# Reading a minibinder's interface with the cyclin-dependent kinases regulatory subunit

The starting design was a 93-residue minibinder with no reliably predicted position on its target, the cyclin-dependent kinases regulatory subunit.

Target sequence: MSKKQIYYSDKYNDEEFEYRHVVLPKELSKLVPSSHLMSEDEWRGLGVQQTSSCALFLTEPHILLFRRPLSKD

Starting binder sequence: QLNLNKYGVPFPWPLDDGGMFLTIRVRGGLIQITAYKDKNSDDYDVTVRPVDPSKKSRLKKRIKKALKLAKPLVKAILKGDEKKAEKIIKKIQ

This is the structural model for those sequences.
């Protein structure tokens, strides 16, 4: 059984938000609920390491998208 | 490995089935291209959508253009053809 790790993208942004996505291996992606967006406790329980200032806002079955607002002057 | 970050494309992530997930910065926001390789053919099923769903109508033109160019883009990236991938990304942007 091959070992696969959680992949963390570089950060990228648009005009309003800073984003980062996290790619889950198949074994973990099967644990992602289809009924709701995971809470912080839930995605930390999968082993995802992300600051609490970032909020999960979207999932593709094995890709988690996090964002936080950009600071303004 | 290709480094397309300067075009607003974080490192493309290959999918287990031979497809690809990538994000492209365009005017008006960010779009995602997901390519799934059909196990019954050599072709790809391609999905393009906004990263932020609330920007769907703002990004409609870019999404339409990306849909037309996604398959050549995915193939260029898989071949490691950085020049071709860059050219296609600029057409979408």
């Amino acid at each position: 059984m091959s070992k696969k790790q959680i992949y963390y993208s570089d950060k990228y942004n648009d005009e309003e938000f800073e984003y980062r996505h996290v790619v889950l291996p198949k074994e973990l992606s099967k644990l992602v609920p289809s009924s709701h967006l995971m809470s912080e406790d839930e995605w930390r329980g999968l082993g995802v390491q992300q600051t609490s200032s970032c909020a999960l806002f979207l999932t593709e079955p094995h890709i988690l998208l996090f964002r936080r607002p950009l600071s303004k002057d | 490995q290709l480094n397309l970050n300067k075009y607003g494309v974080p490192f493309p992530w290959p999918l287990d089935d031979g497809g690809m997930f990538l994000t492209i910065r365009v005017r008006g926001g960010l779009i995602q291209i997901t390519a799934y390789k059909d196990k019954n053919s050599d072709d790809y099923d391609v999905t393009v959508r906004p990263v932020d769903p609330s920007k769907k109508s703002r990004l409609k033109k870019r999404i339409k253009k990306a849909l037309k160019l996604a398959k050549p883009l995915v193939k260029a990236i898989l071949k490691g053809d950085e020049k071709k991938a860059e050219k296609i990304i600029k057409k979408i942007q």

All structures were computed, and each outcome came from comparing modelled interfaces rather than from measurement. Every variant was made from, and judged against, the best binder so far, called the current lead.

## 1. Phe21→Glu

An aromatic ring on the binder's second strand, with no assignable contacts, became an acid. I'd call this a loser for predicted binding. The variant also lacked a settled pose, so contacts offered no explanation.

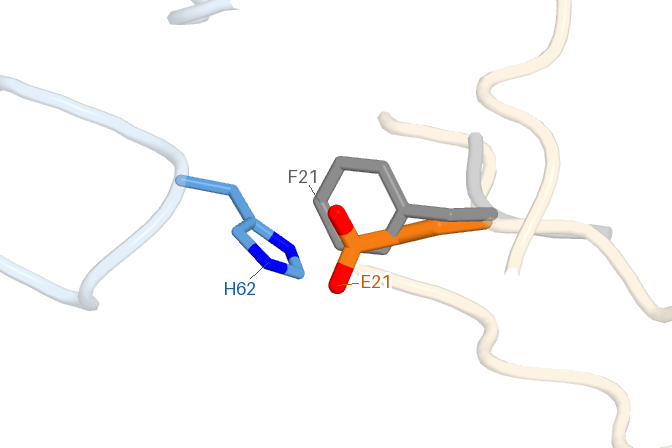
Phe21→Glu near target His62, with the old binder overlaid on the new pose, the old side chain gray, the new one orange and the target blue. Each close-up shows one of several predicted models, with close polar atoms joined by dashes; the text counts only contacts that most of the models share.

## 2. Arg49→Val and Val51→Arg

The binder's fourth strand and a loop swapped residues, neither having known partners. The predicted outcome was a loss of affinity. Placement remained uncertain, as did the cause.

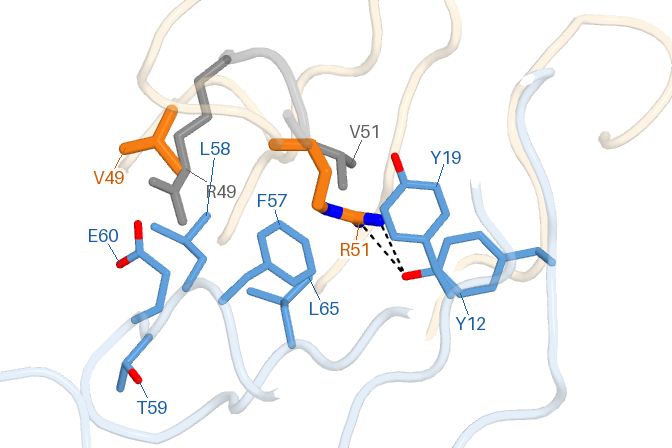
Arg49→Val and Val51→Arg, with target residues including Phe57, Thr59 and Glu60.

## 3. Pro10→Asn and Phe11→Ile

These mutations altered a loop and the first strand of the still unplaced binder. Bearing both, it was predicted to bind about as strongly as before. No dependable pose emerged, and the starting design remained the current lead.

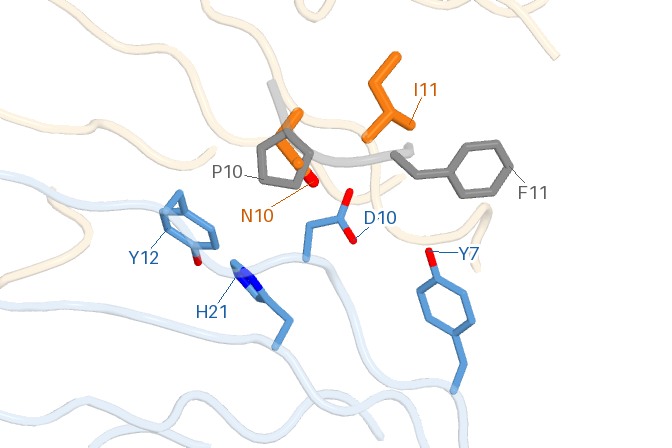
Pro10→Asn and Phe11→Ile, with target Tyr7, Asp10, Tyr12 and His21.

## 4. Pro12→Val and Val51→Ala

A first-strand proline became valine and a loop valine shrank, again with no earlier contacts to consult. If these mutations were made, binding would be expected to improve greatly. The variant became the current lead.

The binder now had a defined pose, although Val12 made no consistent contact and Ala51 only grazed target Phe57, Thr59 and Leu65. Valine may have regularized the strand by supplying the backbone NH that proline lacks, or alanine may have relieved crowding. Neither was tested alone.

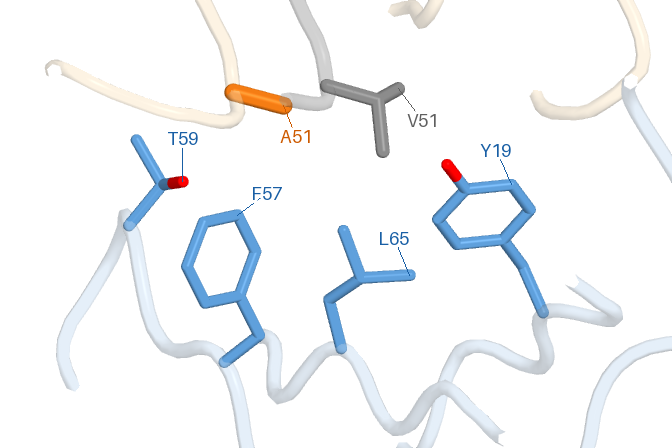
Val51→Ala, with target Tyr19, Phe57, Thr59 and Leu65.

## 5. Phe21→Glu

This mutation recurred, with binder Phe21 now resting against target His21, Glu60 and Ile63. Here was the prediction: much weaker binding. The pose became uncertain, plausibly because a charge had replaced a nonpolar ring beside a hydrophobic side chain and another acid.

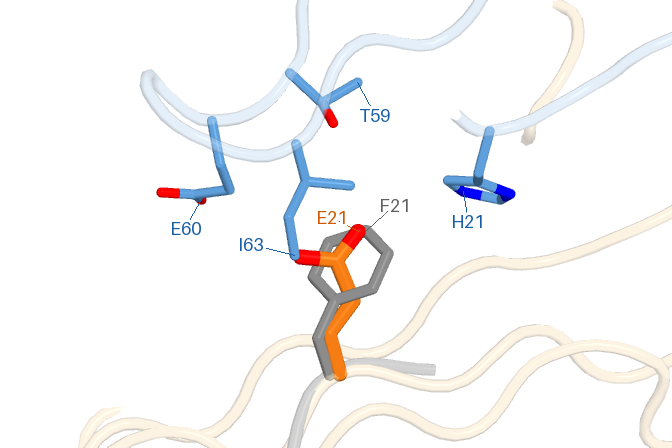
Phe21→Glu, with target His21, Thr59, Glu60 and Ile63.

## 6. Pro10→Gln and Phe21→Leu

Binder Pro10 lay against target Tyr12, and Phe21 against target His21, Glu60 and Ile63. The variant was expected to lose affinity.

Gln10 kept its partner, but Leu21 no longer reached target His21. Binder Gln32 and Thr34 also lost hydrogen bonds to target Thr59 and Glu60, despite new packing elsewhere. Leucine may have been too small to seat the sheet, though Gln10 could have contributed.

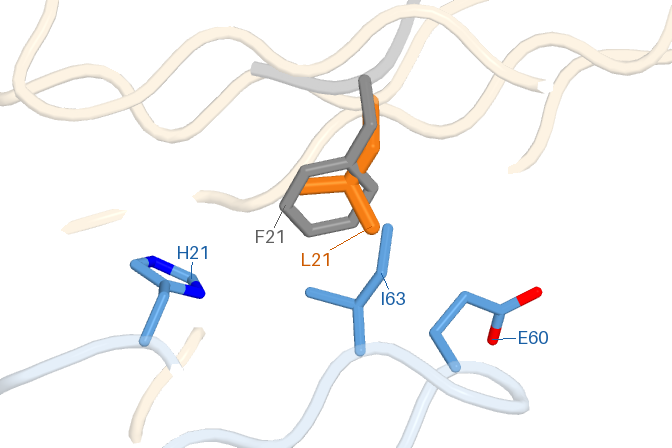
Phe21→Leu, with target His21, Glu60 and Ile63.

## 7. Gln32→Glu

On the binder's third strand, Gln32 touched and hydrogen-bonded to target Thr59. I'd call this mutation a heavy loser for predicted binding. No reliable pose remained. Glutamate has nearly glutamine's shape, so its negative charge or the missing hydrogen-bond donor was probably responsible.

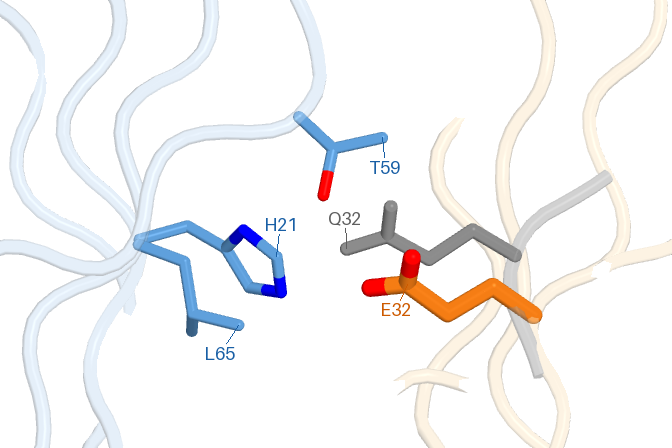
Gln32→Glu overlaid on the earlier design's pose, with target His21, Thr59 and Leu65.

## 8. Asp16→Glu and Pro53→Lys

In the binder's loops, Asp16 formed a salt bridge with target Lys26, and Pro53 leaned on target Phe57. The predicted outcome was essentially unchanged affinity, and neither mutation was kept. Glu16 preserved the bridge while Lys53 found no lasting partner, suggesting that acid length and the proline contact mattered little.

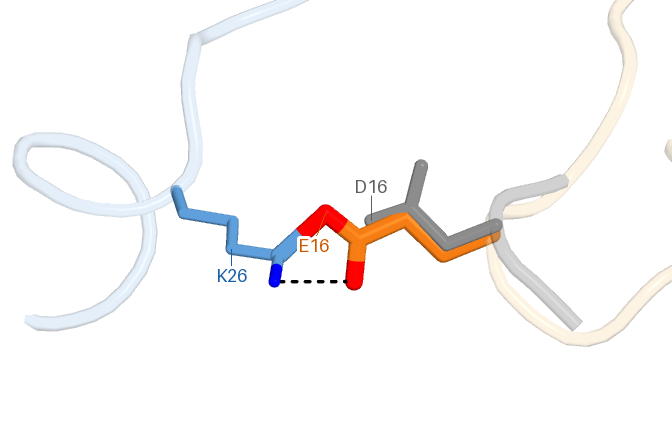
Asp16→Glu, with target Lys26.

## 9. Leu30→Trp and Tyr36→Lys

On the binder's third strand, Leu30 contacted target Tyr12 and Tyr19, while Tyr36 brushed target Glu60. Bearing both mutations, the binder was predicted to bind more strongly and became the current lead.

Trp30 retained both tyrosines and added packing and a hydrogen bond with target Asp14; Lys36 had no stable contact. Binder Thr23 also met target Tyr12, and binder Arg25 formed a salt bridge with target Glu15. Tryptophan's broad ring and NH donor plausibly suited this aromatic, acidic patch, but its effect was not isolated.

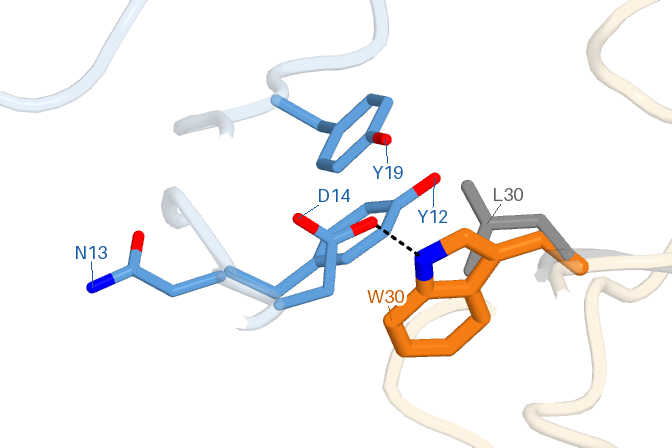
Leu30→Trp, with target Tyr12, Asn13, Asp14 and Tyr19.

## 10. Gln32→His

In the current lead, Gln32 now only skimmed target His21, Leu58 and Leu65. If histidine replaced it, binding would be expected to improve. This variant became the current lead.

His32 packed against and hydrogen-bonded to target Thr59, which binder Arg49 also touched again. The ring may have held a polar group more firmly than glutamine did, without glutamate's negative charge.

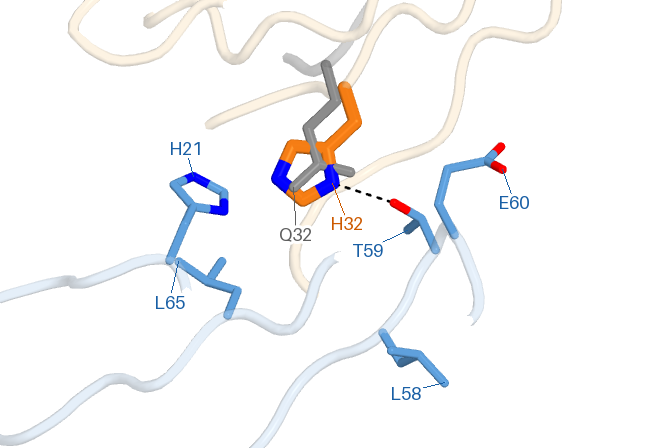
Gln32→His, with target residues including His21, Thr59 and Glu60.

## 11. Thr23→Tyr and His32→Phe

Thr23, on the binder's second strand, touched target Tyr12 and hydrogen-bonded to target His21, while His32 bonded to target Thr59. Here the prediction was far weaker binding. The binder lost its defined placement. Tyrosine may have crowded the interface, and phenylalanine could not reproduce histidine's hydrogen bond; either might have sufficed.

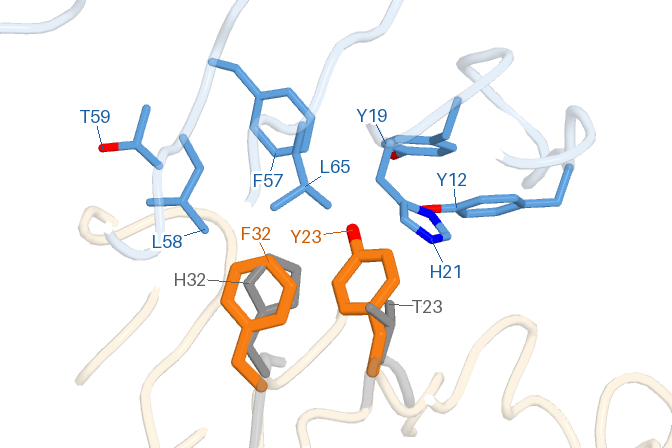
Thr23→Tyr and His32→Phe, with target residues including Tyr12, His21 and Thr59.

## 12. Trp13→Leu and Leu15→Met

On the binder's first strand, Trp13 lay against target Tyr7 and Val23, while Leu15 scarcely reached target His62 and Ile63. The variant was expected to lose much of its affinity. Its pose was unresolved. Removing the large indole surface seemed the likelier cause, though methionine could not be excluded.

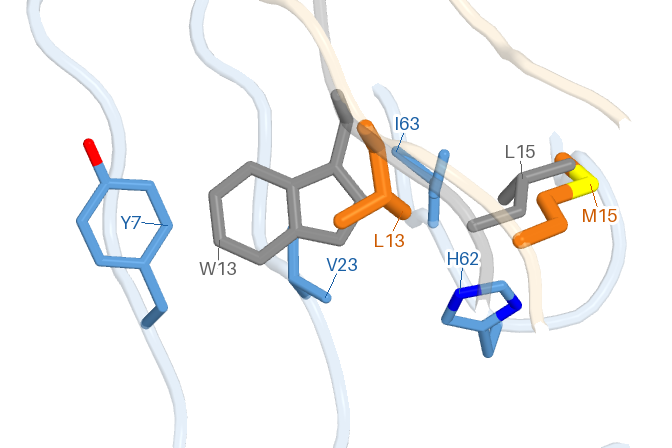
Trp13→Leu and Leu15→Met, with target Tyr7, Val23, His62 and Ile63.

## 13. Pro10→Leu and Lys36→Met

Binder Pro10 touched target Tyr12, and Lys36 by now formed a salt bridge with target Glu60. I'd call this pair a major loser for modelled binding.

Leu10 kept its contact, but Met36 merely grazed target Pro61. Binder Trp30 lost target Tyr19 and traded its bond to target Asp14 for one to the neighbouring backbone, while binder Asp52 approached that same acid. Losing the bridge or proline's rigidity may have shifted the interface.

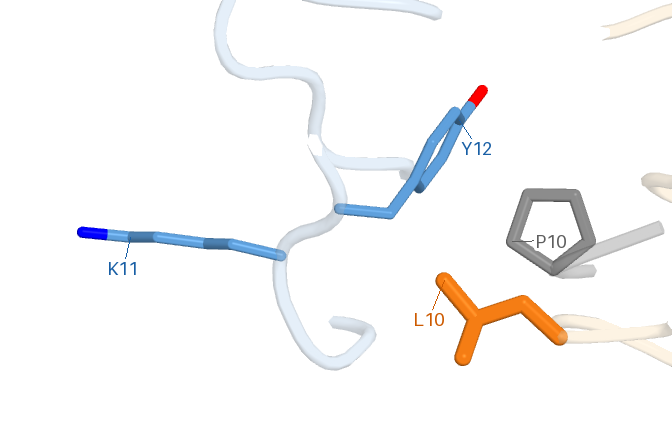
Pro10→Leu, with target Lys11 and Tyr12.

## 14. Arg25→Ile and Asp52→Glu

Arg25, on the binder's second strand, now only brushed target Asn13, Asp14 and Glu15. Binder loop residue Asp52 touched target Phe57 and paired with target Arg67. The predicted outcome was a large loss of affinity.

Ile25 had no steady partner, Glu52 kept the salt bridge but lost the packing, and binder His32 lost its bond to target Thr59. A new bridge from binder Lys55 to target Glu16 did not compensate. The longer acid may have fitted poorly, or arginine's charge may have mattered near the target's acidic loop.

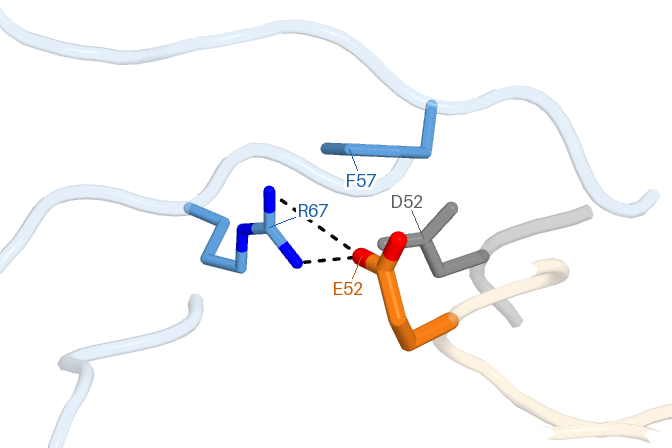
Asp52→Glu, with target Phe57 and Arg67.

## 15. Phe11→Thr

Binder Phe11 nestled against target Ser9, His21 and Ile63. Bearing threonine there, the binder was predicted to bind far less strongly. It could no longer be placed reliably, probably because a small polar side chain could not fill the ring's space.

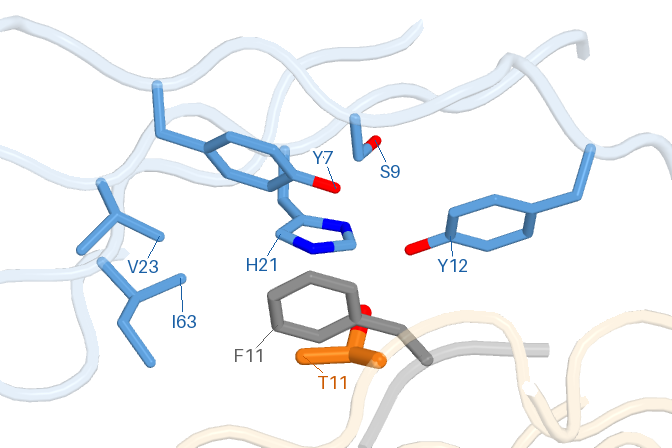
Phe11→Thr, with target residues including Ser9, His21 and Ile63.

## 16. Phe11→Tyr and Asp52→Asn

The same binder ring gained a hydroxyl, and the acid beside target Phe57 and Arg67 became an amide. If both mutations were made, binding would be expected to suffer severely. No settled pose remained. Burying the hydroxyl, removing the salt bridge, or both could have been responsible.

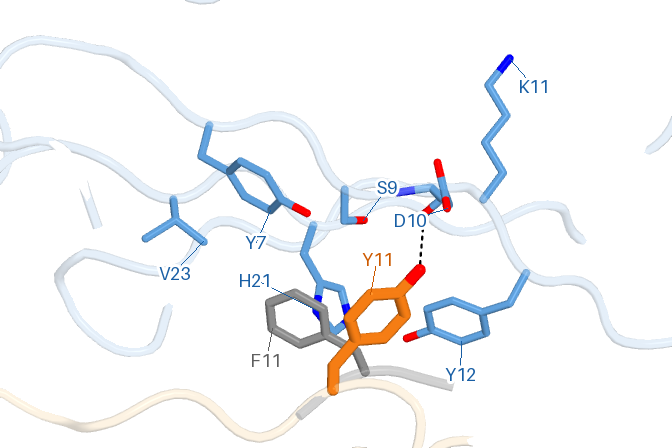
Phe11→Tyr, with target residues including Tyr7, Ser9 and His21.

## 17. Trp30→Asn and Thr34→Val

Binder Trp30 spanned target Tyr12, Asp14 and Tyr19, while Thr34, on the same strand, hydrogen-bonded to target Glu60. For this variant, the prediction was weaker binding.

Asn30 kept target Tyr12 and bonded to the backbone of target Asn13, but lost the other two partners. Val34 retained packing without the hydrogen bond, and binder His32 switched from target Thr59 to Tyr12. The new bonds apparently could not make up for the lost ring and hydroxyl.

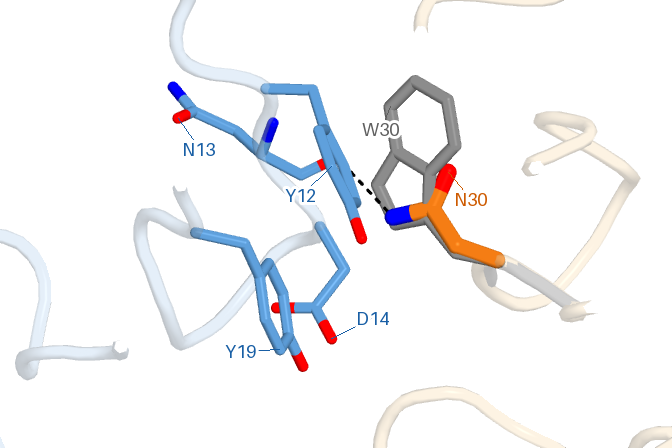
Trp30→Asn, with the old binder overlaid on the new pose beside target Tyr12, Asn13, Asp14 and Tyr19.

## What this target wants from a binder

Variant 10 was the best overall, carrying Pro12→Val, Leu30→Trp, Gln32→His, Tyr36→Lys and Val51→Ala. Its interface was confidently modelled, and its predicted binding far exceeded that of the start.

Final binder sequence: QLNLNKYGVPFVWPLDDGGMFLTIRVRGGWIHITAKKDKNSDDYDVTVRPADPSKKSRLKKRIKKALKLAKPLVKAILKGDEKKAEKIIKKIQ

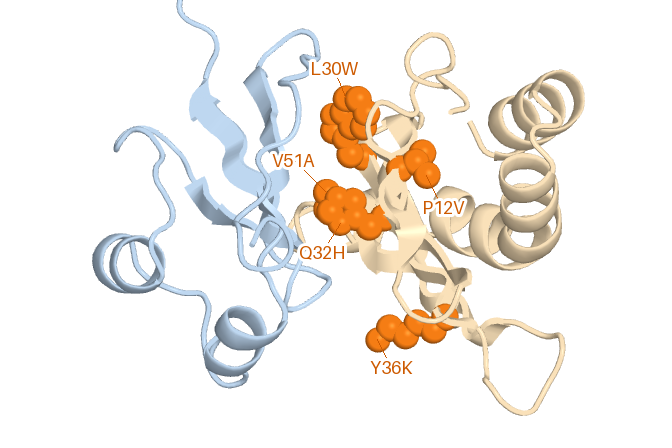
The final complex, with the target pale blue, the binder pale orange and side chains that differ from the start as orange spheres.

The predictions favored a sheet presenting large aromatic side chains: binder Phe11 and Phe21 around target His21 and Ile63, Trp13 against target Tyr7 and Val23, and Trp30 across target Tyr12, Asp14 and Tyr19. Single mutations supported the two phenylalanines; the evidence for the tryptophans came from pairs.

They also favored matched polar groups. Binder His32 hydrogen-bonded to target Thr59, Thr23 to target His21, and Thr34 to target Glu60. Binder Lys36 and Arg49 supplied positive charge to that glutamate, and Asp52 paired with target Arg67. Binder Val12 and Ala51 together helped greatly with little direct contact.

The predictions disfavored acids at binder positions 21 and 32 and threonine at 11. With less certainty, because the mutations were paired, they also argued against shrinking either tryptophan, enlarging Thr23, or altering the binder residues that met target Glu60 and Arg67.